Nanobody variants against the phenol 2-monooxygenase component DmpM

The target is DmpM, the stimulatory component of phenol 2-monooxygenase from Pseudomonas sp.

Target sequence: SSLVYIAFQDNDNARYVVEAIIQDNPHAVVQHHPAMIRIEAEKRLEIRRETVEENLGRAWDVQEMLVDVITIGGNVDEDDDRFVLEWKN

Starting nanobody, numbered sequentially rather than by an antibody scheme: ELQLVESGGGLVQAGGSLTVSCAASGRPLSDYITGWSRQAPGKERELVAVIYVSGRTKYADTVKGRFTISRDNAKNTLYLQMNSLKPEDTAMYYCAALNIRGHGTIYWGQGTQVTVSG

Backbone model:
């Protein structure tokens, strides 16, 4: 119904993004699979540039994560500071 | 289904220019986040440029000022104009598309090789 999700290839760079998502979305559930990490949440997931940069210890642009994305569920709203998955209506 | 086919790769001298293209069929690219990634031998794939559905563009720091991404919706084709090429730009270049409405799986093309000598 209103469940949003994002799945990443399981590599070092993706894990820093996953940790940031967990920090900023306490309602999210993380599922580890072989070669893949899937994150689900009711209604909304927000990925924040600032949190990822803190975890990585370097500058990071939101679009960098897209190379590691396998699948998403939700409508995407993004800018320089965040990437949001949320169903509209 | 969305299908992506890259072309335009080749051998070019350092300082030169090259345009790579990604022809799409099955669905209009205007509904997708689209972009270019590259992978050099022994290295991880890196995002080079992206163009969002809104038309907003973003570039990796390593290519800013030298590369330009564009999308021609009438031809359903994504382009990457590469200027001032360096040997470190040598890589297989892949186009990708991600649907932002509903359940989206990333689509990748087969890649086109760009080799910069000099």
């Amino acid at each position: 119904s209103s469940l949003v999700y994002i799945a990443f290839q399981d590599n070092d760079n993706a894990r820093y993004v996953v940790e940031a998502i967990i920090q900023d979305n306490p309602h999210a559930v993380v599922q580890h699979h072989p070669a893949m990490i899937r994150i689900e949440a009711e209604k909304r997931l927000e990925i924040r540039r600032e949190t990822v940069e803190e975890n990585l210890g370097r500058a990071w642009d939101v679009q960098e994560m897209l190379v590691d994305v396998i699948t998403i569920g939700g409508n995407v709203d993004e800018d320089d500071d965040r990437f949001v998955l949320e169903w509209k209506n | 289904e969305l299908q992506l086919v890259e072309s335009g790769g080749g051998l070019v001298q350092a300082g030169g220019s090259l345009t790579v293209s990604c022809a799409a069929s099955g669905r209009p690219l205007s509904d997708y986040i689209t972009g270019w990634s590259r992978q050099a031998p022994g290295k991880e794939r890196e995002l080079v440029a992206v163009i969002y559905v809104s038309g907003r563009t973003k570039y990796a720091d390593t290519v800013k000022g030298r590369f330009t991404i564009s999308r021609d919706n009438a031809k359903n084709t994504l382009y990457l104009q590469m200027n001032s090429l360096k040997p470190e730009d040598t890589a297989m270049y892949y186009c990708a598309a991600l649907n932002i409405r509903g359940h989206g799986t990333i689509y990748w093309g087969q890649g086109t090789q760009v080799t910069v000598s000099g």

Every structure and binding effect described here is computed, and none is measured.

1. Q: In the starting design, the first parent, CDR3 residue His103 hydrogen-bonds to target Tyr5 and packs against Tyr5 and Trp87. What does H103M do?

A: Predicted binding is reduced. Methionine still touches target Tyr5 but loses the hydrogen bond and the Trp87 contact. A flexible chain probably fits this aromatic pair less well than a ring.

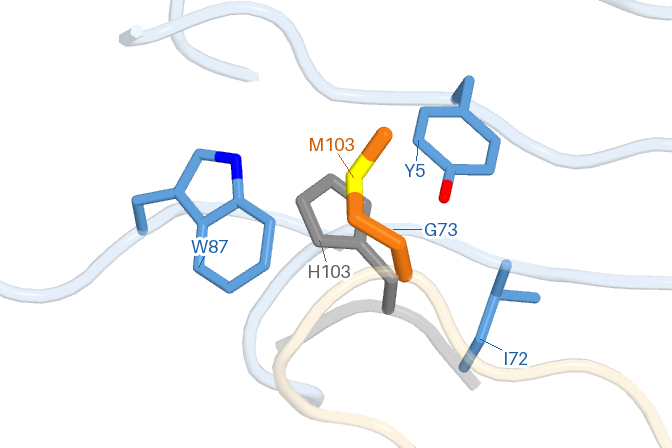
H103M beside target Tyr5 and Trp87, with the old side chain gray, the new one orange and target residues blue. Only one of the repeated predictions is pictured each time, with dashes for its possible hydrogen bonds; only those that persist from model to model count as bonds in the text.

2. Q: In CDR2, Val50 rests on target Gln63, and Arg56 forms salt bridges with target Glu78 and Asp80. In CDR3, Leu98 touches target Ile72. How does V50N+R56N+L98F fare?

A: The mutant ranks far worse. Asn50 hydrogen-bonds to target Asp61 and Gln63, and Phe98 adds target Leu66 and Val69. However, Asn56 makes no lasting contact, and binder Lys58 loses its bridge to target Asp80. The lost charge pairing may outweigh the gains.

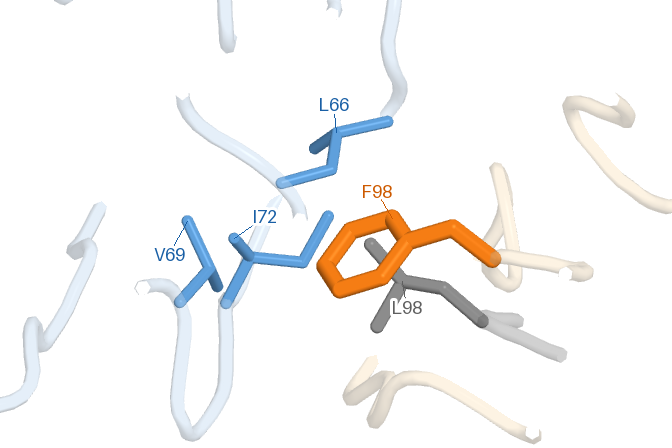
L98F with target Leu66, Val69 and Ile72.

3. Q: Binder Arg56 pairs with the target's acids and touches its Asp79, while binder His103 meets the aromatic pair. What follows from R56K+H103V?

A: Predicted binding is weaker. Lys56 keeps the salt bridges but leaves target Asp79, and Val103 touches only target Tyr5. The resemblance to H103M points toward position 103, though either edit could contribute.

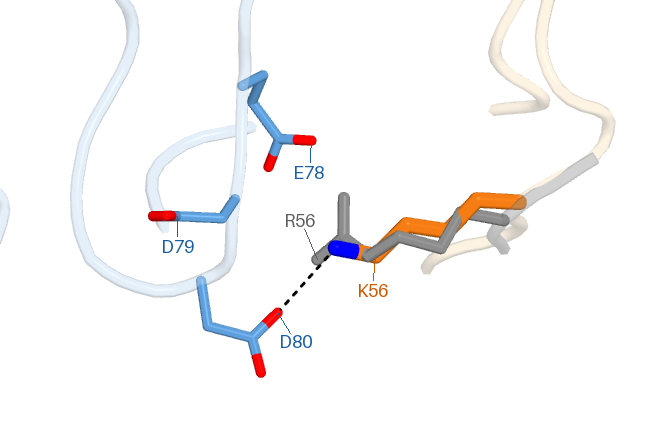
R56K with target Glu78, Asp79 and Asp80.

4. Q: Lys58 in CDR2 lies against target Gln63 and bridges to Asp80, while Arg101 in CDR3 only grazes target Asn75. What happens with K58N+R101L?

A: This mutant is far inferior by the score, and no reliable bound arrangement emerges. Removing positive charges near an acidic surface is a plausible cause, but the edits cannot be separated.

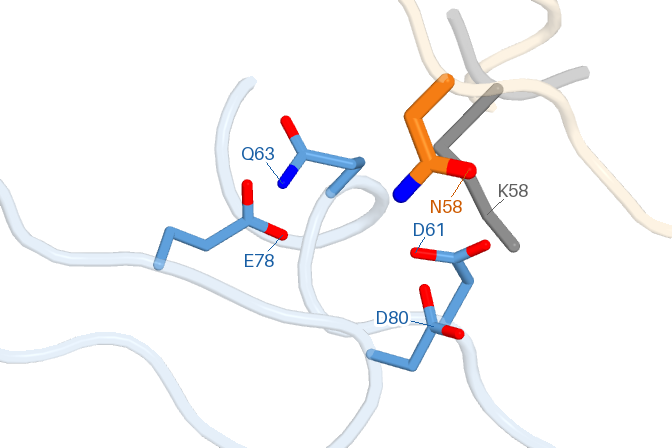
K58N with target Asp61, Gln63, Glu78 and Asp80.

5. Q: The backbone of Gly104 in CDR3 hydrogen-bonds to target Thr71 and to the backbone of Ile72. What is the effect of G104V?

A: Predicted binding is much weaker, and the nanobody cannot be placed with confidence. Valine branches close to the backbone, so it may crowd the pairing with the target's strand.

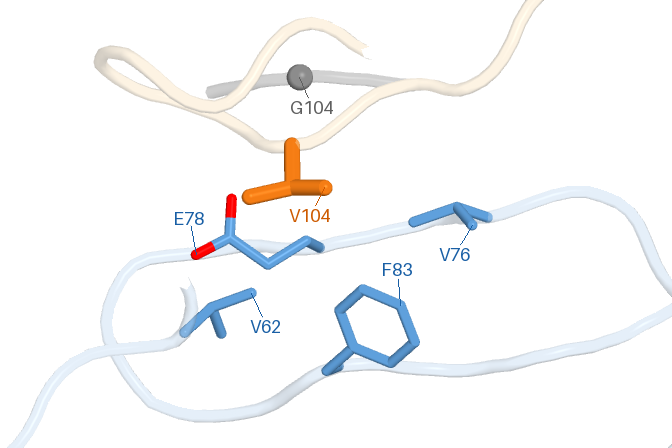
G104V with target Val62, Val76, Glu78 and Phe83, the old binder laid onto the new pose.

6. Q: Tyr52 in CDR2 leans on target Glu78, and binder Arg56 bridges to Glu78 and Asp80. Gly102 in CDR3 pairs backbones with target Gly74. Where does Y52H+R56N+G102L rank?

A: It ranks far worse, with no dependable model of the complex. Lost charge at 56 or crowding at 102 could be responsible, and the part played by His52 is unknown.

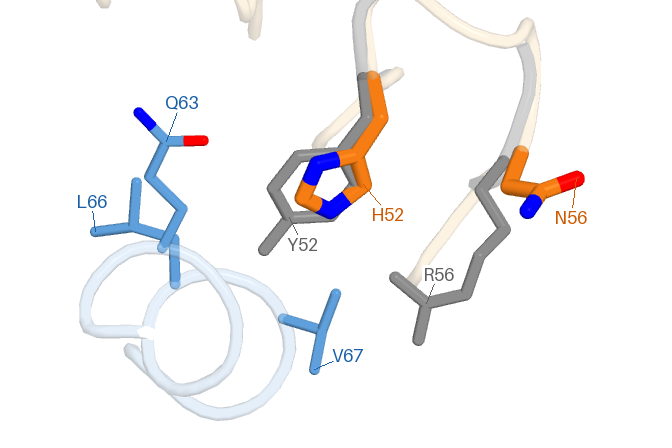
Y52H and R56N with target Gln63, Leu66 and Val67, the old binder laid onto the new pose.

7. Q: In CDR3, Arg101 brushes target Asn75, and Thr105 brushes target Ile70 and Thr71. What does R101S+T105R bring?

A: Predicted binding is improved, and this mutant becomes the parent. Both new side chains remain at the fringe of the interface, and binder Gly104 loses its hydrogen bond to target Thr71. The contacts do not explain the gain.

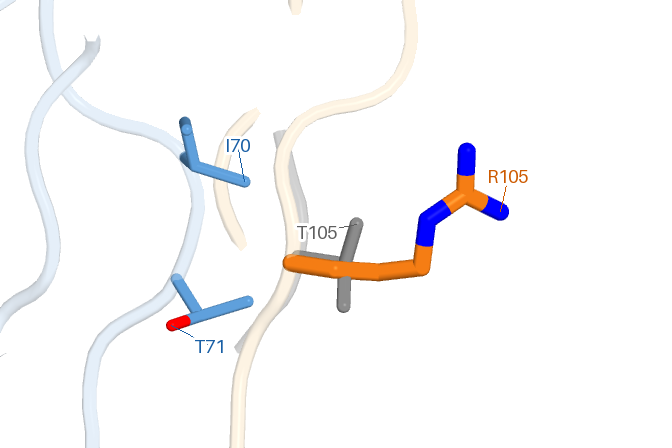
T105R with target Ile70 and Thr71.

8. Q: In CDR3, Leu98 packs against target Ile72 and Ile100 against target Val76, while Arg105 skims target Ile70 and Thr71. How does L98F+I100S+R105T compare?

A: It ranks about level with the parent, which is kept. Phe98 trades target Ile72 for Leu66 and Val69, Ser100 stays on target Val76 and adds a backbone hydrogen bond, and Thr105 remains peripheral. Gains and losses may cancel.

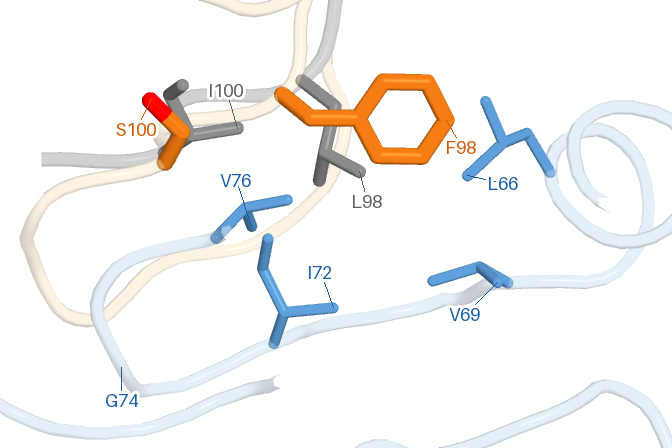
I100S and L98F with target Leu66, Val69, Ile72 and Val76.

9. Q: Binder Tyr52 touches target Glu78. In CDR3, Gly104 pairs backbones with target Ile72, and Ile106 both pairs with and packs against target Ile70. What comes of Y52K+G104A+I106T?

A: Predicted binding is essentially unchanged, so the parent stays. Lys52 touches target Gln63 and Glu78, Ala104 adds packing against target Ile72, and Thr106 exchanges its packing for a hydrogen bond to the target's Val69 backbone. Binder Arg56 loses its salt bridges, perhaps offsetting these additions.

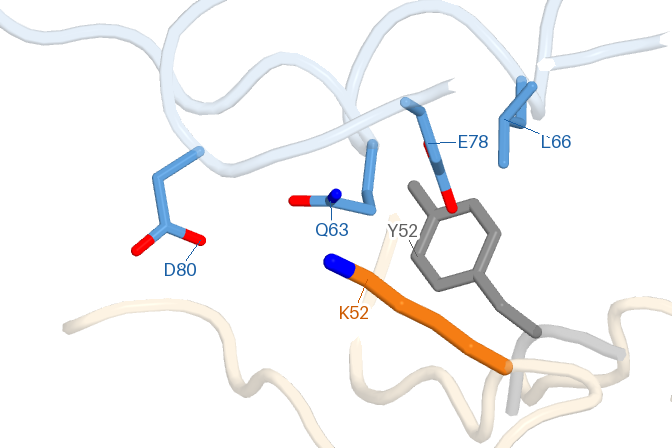
Y52K with target Gln63, Leu66, Glu78 and Asp80.

10. Q: Binder Tyr52 and Gly104 still meet target Glu78 and Ile72, respectively, and Asn99 in CDR3 hardly reaches Ile72. What about Y52K+N99G+G104A?

A: The mutant is superior by the score and becomes the parent. Lys52 stays against target Glu78, Ala104 packs against target Ile72 with its backbone bond intact, and Gly99 makes little contact. Binder Lys58 now bridges to target Asp61, which is no longer close to the binder's own Asp61. Better charge matching and snugger packing may both help, though no edit is isolated.

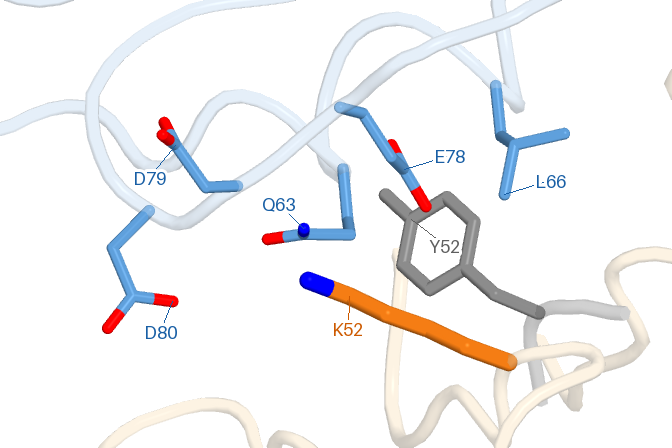
Y52K with target Gln63, Glu78, Asp79 and Asp80.

11. Q: Binder Lys52 touches target Glu78, while Ile100 and Ile106 hold target Val76 and Ile70 through both backbone and side chain. How does K52S+I100T+I106V do?

A: It ranks worse. Ser52 scarcely reaches target Glu78, Thr100 preserves the Val76 contacts, and Val106 keeps its backbone bond but shifts its packing to target Val69. Shortening the side chain at 52 or 106 is the likely cost.

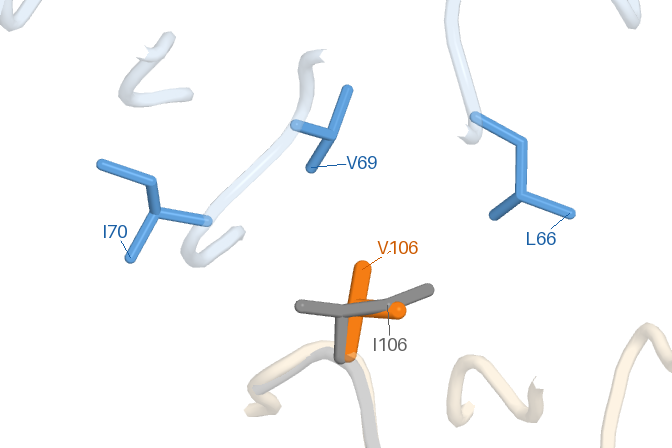
I106V with target Leu66, Val69 and Ile70.

12. Q: Ile33 in CDR1 lies loosely near target Leu66, Val76, Glu78 and Phe83. Binder Lys52 and Ile100 touch target Glu78 and Val76. What results from I33L+K52S+I100T?

A: Predicted binding is about the same, and the parent remains. Leu33 and Ser52 make only faint contact, and Thr100 holds target Val76. Binder Arg56 regains its bridge to target Glu78, possibly covering for the missing lysine.

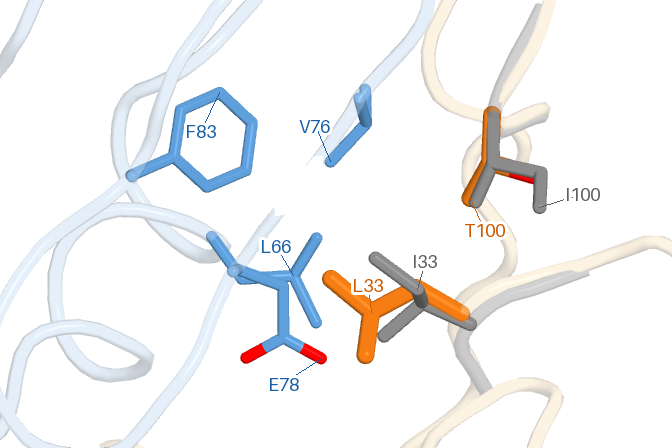
I100T and I33L with target Leu66, Val76, Glu78 and Phe83.

13. Q: Binder Ile33 sits at the interface's edge, Lys52 on target Glu78 and Ile106 on target Ile70. Where does I33L+K52S+I106V land?

A: It is slightly inferior by the score. Leu33 and Ser52 only graze target Glu78, and Val106 packs against target Leu66 and Val69 instead of Ile70. Among the last three mutants, both with Val106 fall behind, which suggests that this edit carries a cost.

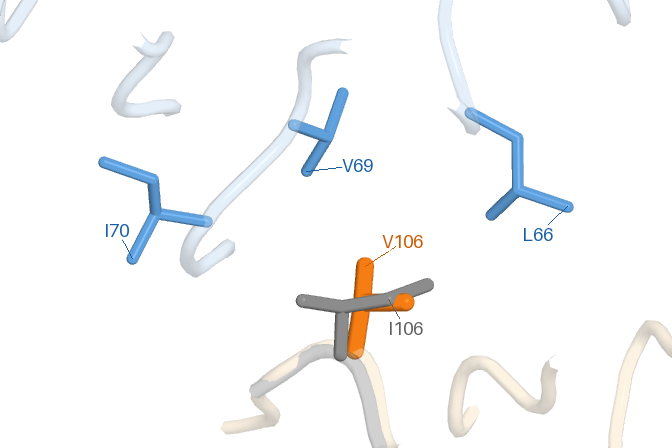
I106V beside target Leu66, Val69 and Ile70.

14. Q: Binder Ile106 meets target Ile70 through backbone and side chain. What does I106T do alone?

A: Predicted binding is practically unchanged, and the edit is not carried forward. Thr106 keeps the backbone pairing, loses the packing and hydrogen-bonds to the backbone of target Val69. Its hydroxyl may repay what the smaller side chain gives up.

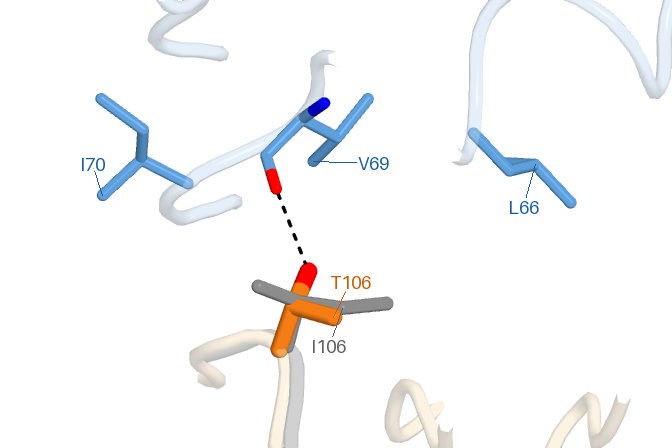
I106T with target Leu66, Val69 and Ile70.

15. Q: Binder His103 engages target Tyr5 and Trp87, and Ala104 sits against target Ile72. What is the effect of H103F+A104F?

A: Predicted binding is greatly reduced. Phe103 touches target Tyr5, Gly73 and Trp87 without the hydrogen bond, and Phe104 keeps its backbone bond but no longer packs against target Ile72. Binder Lys58 also loses its bridges to target Asp61 and Asp80. Given G104V, bulk at 104 is a reasonable suspect, though Phe103 may share the blame.

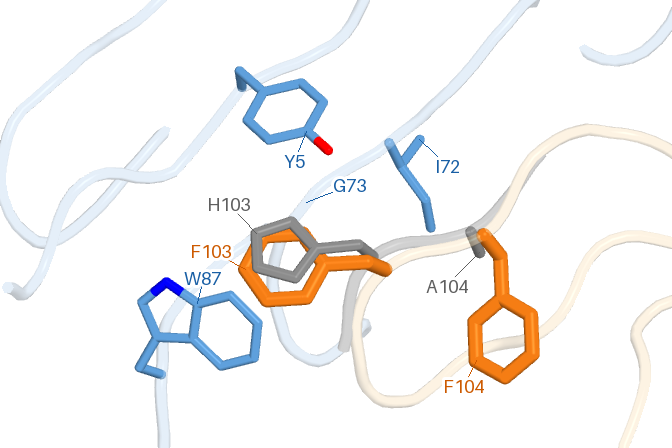
H103F and A104F with target Tyr5, Ile72, Gly73 and Trp87.

16. Q: In CDR1, Ile33 makes faint contact and Thr34 none that lasts, while binder His103 lies on target Tyr5 and Trp87. How does I33L+T34S+H103P fare?

A: It ranks about the same, and the parent is retained. Pro103 keeps only target Trp87, Leu33 settles against target Leu66 and Glu78, and Ser34 stays out of contact. The Tyr5 hydrogen bond thus seems dispensable here, perhaps because Trp87 stays covered and other contacts compensate.

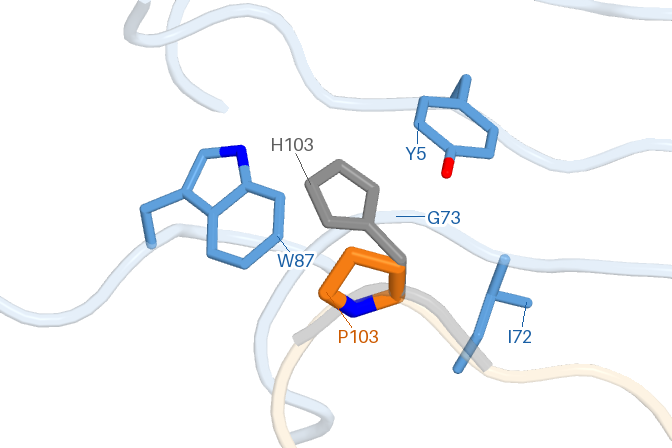
H103P with target Tyr5, Ile72, Gly73 and Trp87.

17. Q: Binder Gly102 and Ile106 pair backbones with target Gly74 and Ile70, and Arg105 skims target Ile70 and Thr71. What happens with G102N+R105Y+I106W?

A: The mutant ranks far worse, and its position on the target is uncertain. Larger side chains at 102 and 106 may obstruct the strand pairing, but no single edit can be blamed.

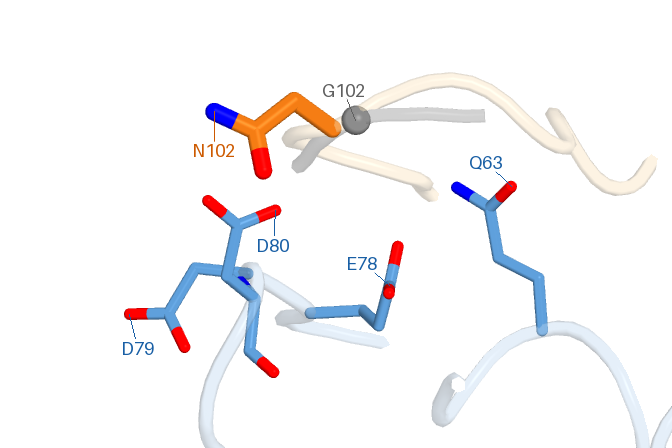
G102N with target Gln63, Glu78, Asp79 and Asp80, the old binder laid onto the new pose.

18. Q: The side chain of binder Ile106 rests on target Ile70. What does I106V do by itself?

A: Predicted binding is weaker. Val106 keeps the backbone bond but packs against target Val69 instead, and binder Arg56 and Lys58 lose their bridges to target Asp80 and Asp61, respectively. Valine probably lacks isoleucine's reach, and it has no hydroxyl to compensate as threonine may.

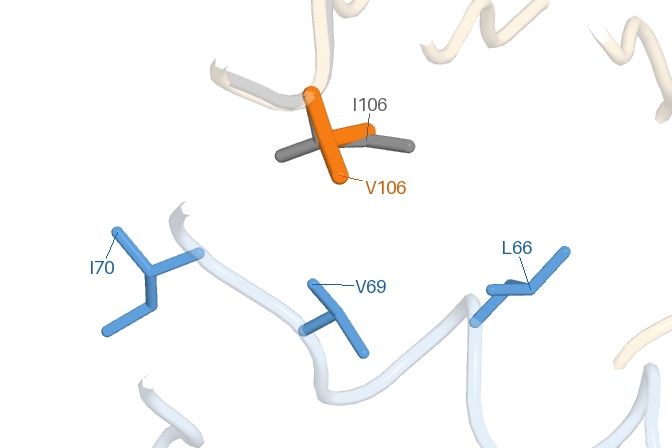
I106V near target Leu66, Val69 and Ile70.

19. Q: Binder Lys52 lies against target Glu78 without forming a salt bridge. How does K52R compare?

A: Predicted binding is slightly stronger, and the edit is kept. Arg52 retains target Glu78, adds Gln63 and forms a salt bridge with Asp80. Its longer side chain and broad charged tip probably reach the acid more easily.

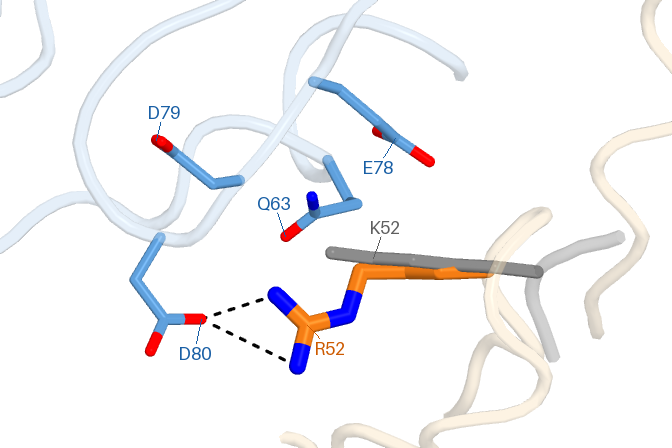
K52R with target Gln63, Glu78, Asp79 and Asp80.

The best design overall is mutant 19, which carries Y52R+N99G+R101S+G104A+T105R relative to the start. It ranks far better than the starting design, and its interface is predicted with confidence.

Final sequence: ELQLVESGGGLVQAGGSLTVSCAASGRPLSDYITGWSRQAPGKERELVAVIRVSGRTKYADTVKGRFTISRDNAKNTLYLQMNSLKPEDTAMYYCAALGISGHARIYWGQGTQVTVSG

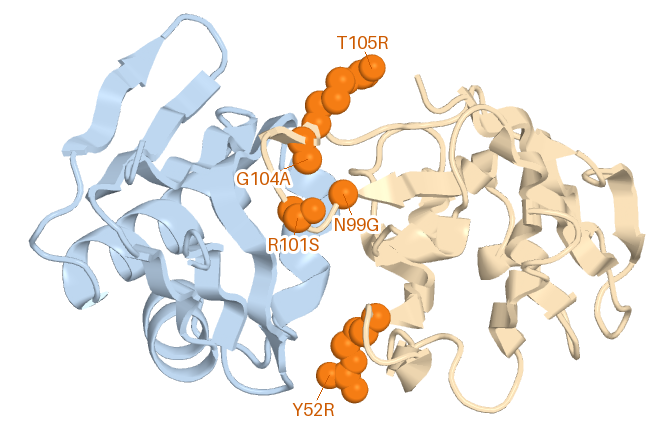
The final complex, with the target pale blue, the binder pale orange and the side chains that differ from the start as orange spheres.

The predictions favor a CDR3 that runs along the target's strand, with binder positions 100, 102, 104 and 106 pairing backbones with target Val76, Gly74, Ile72 and Ile70. They favor small residues in the middle: alanine or glycine at 104, and glycine at 102, although that position changes only alongside others. Isoleucine or threonine suits 106, and 100 appears to accept smaller polar residues. Histidine at 103 covers target Tyr5 and Trp87, with proline tolerated in one combination.

Beside the strand, the favored design covers target Leu66 with binder Ile33 and Leu98, target Gln63 with binder Leu47 and Val50, and target Val67 with framework Arg45 and Trp108. The target's acids are best matched by long, positive CDR2 side chains, with Arg52 reaching target Asp80 and Lys58 reaching target Asp61.

The predictions argue against valine at 104 or 106 and methionine at 103. Less directly, because the evidence comes from combined edits, they also disfavor removing the positive charge at 56 or 58 and crowding the paired stretch of CDR3 with bulky side chains.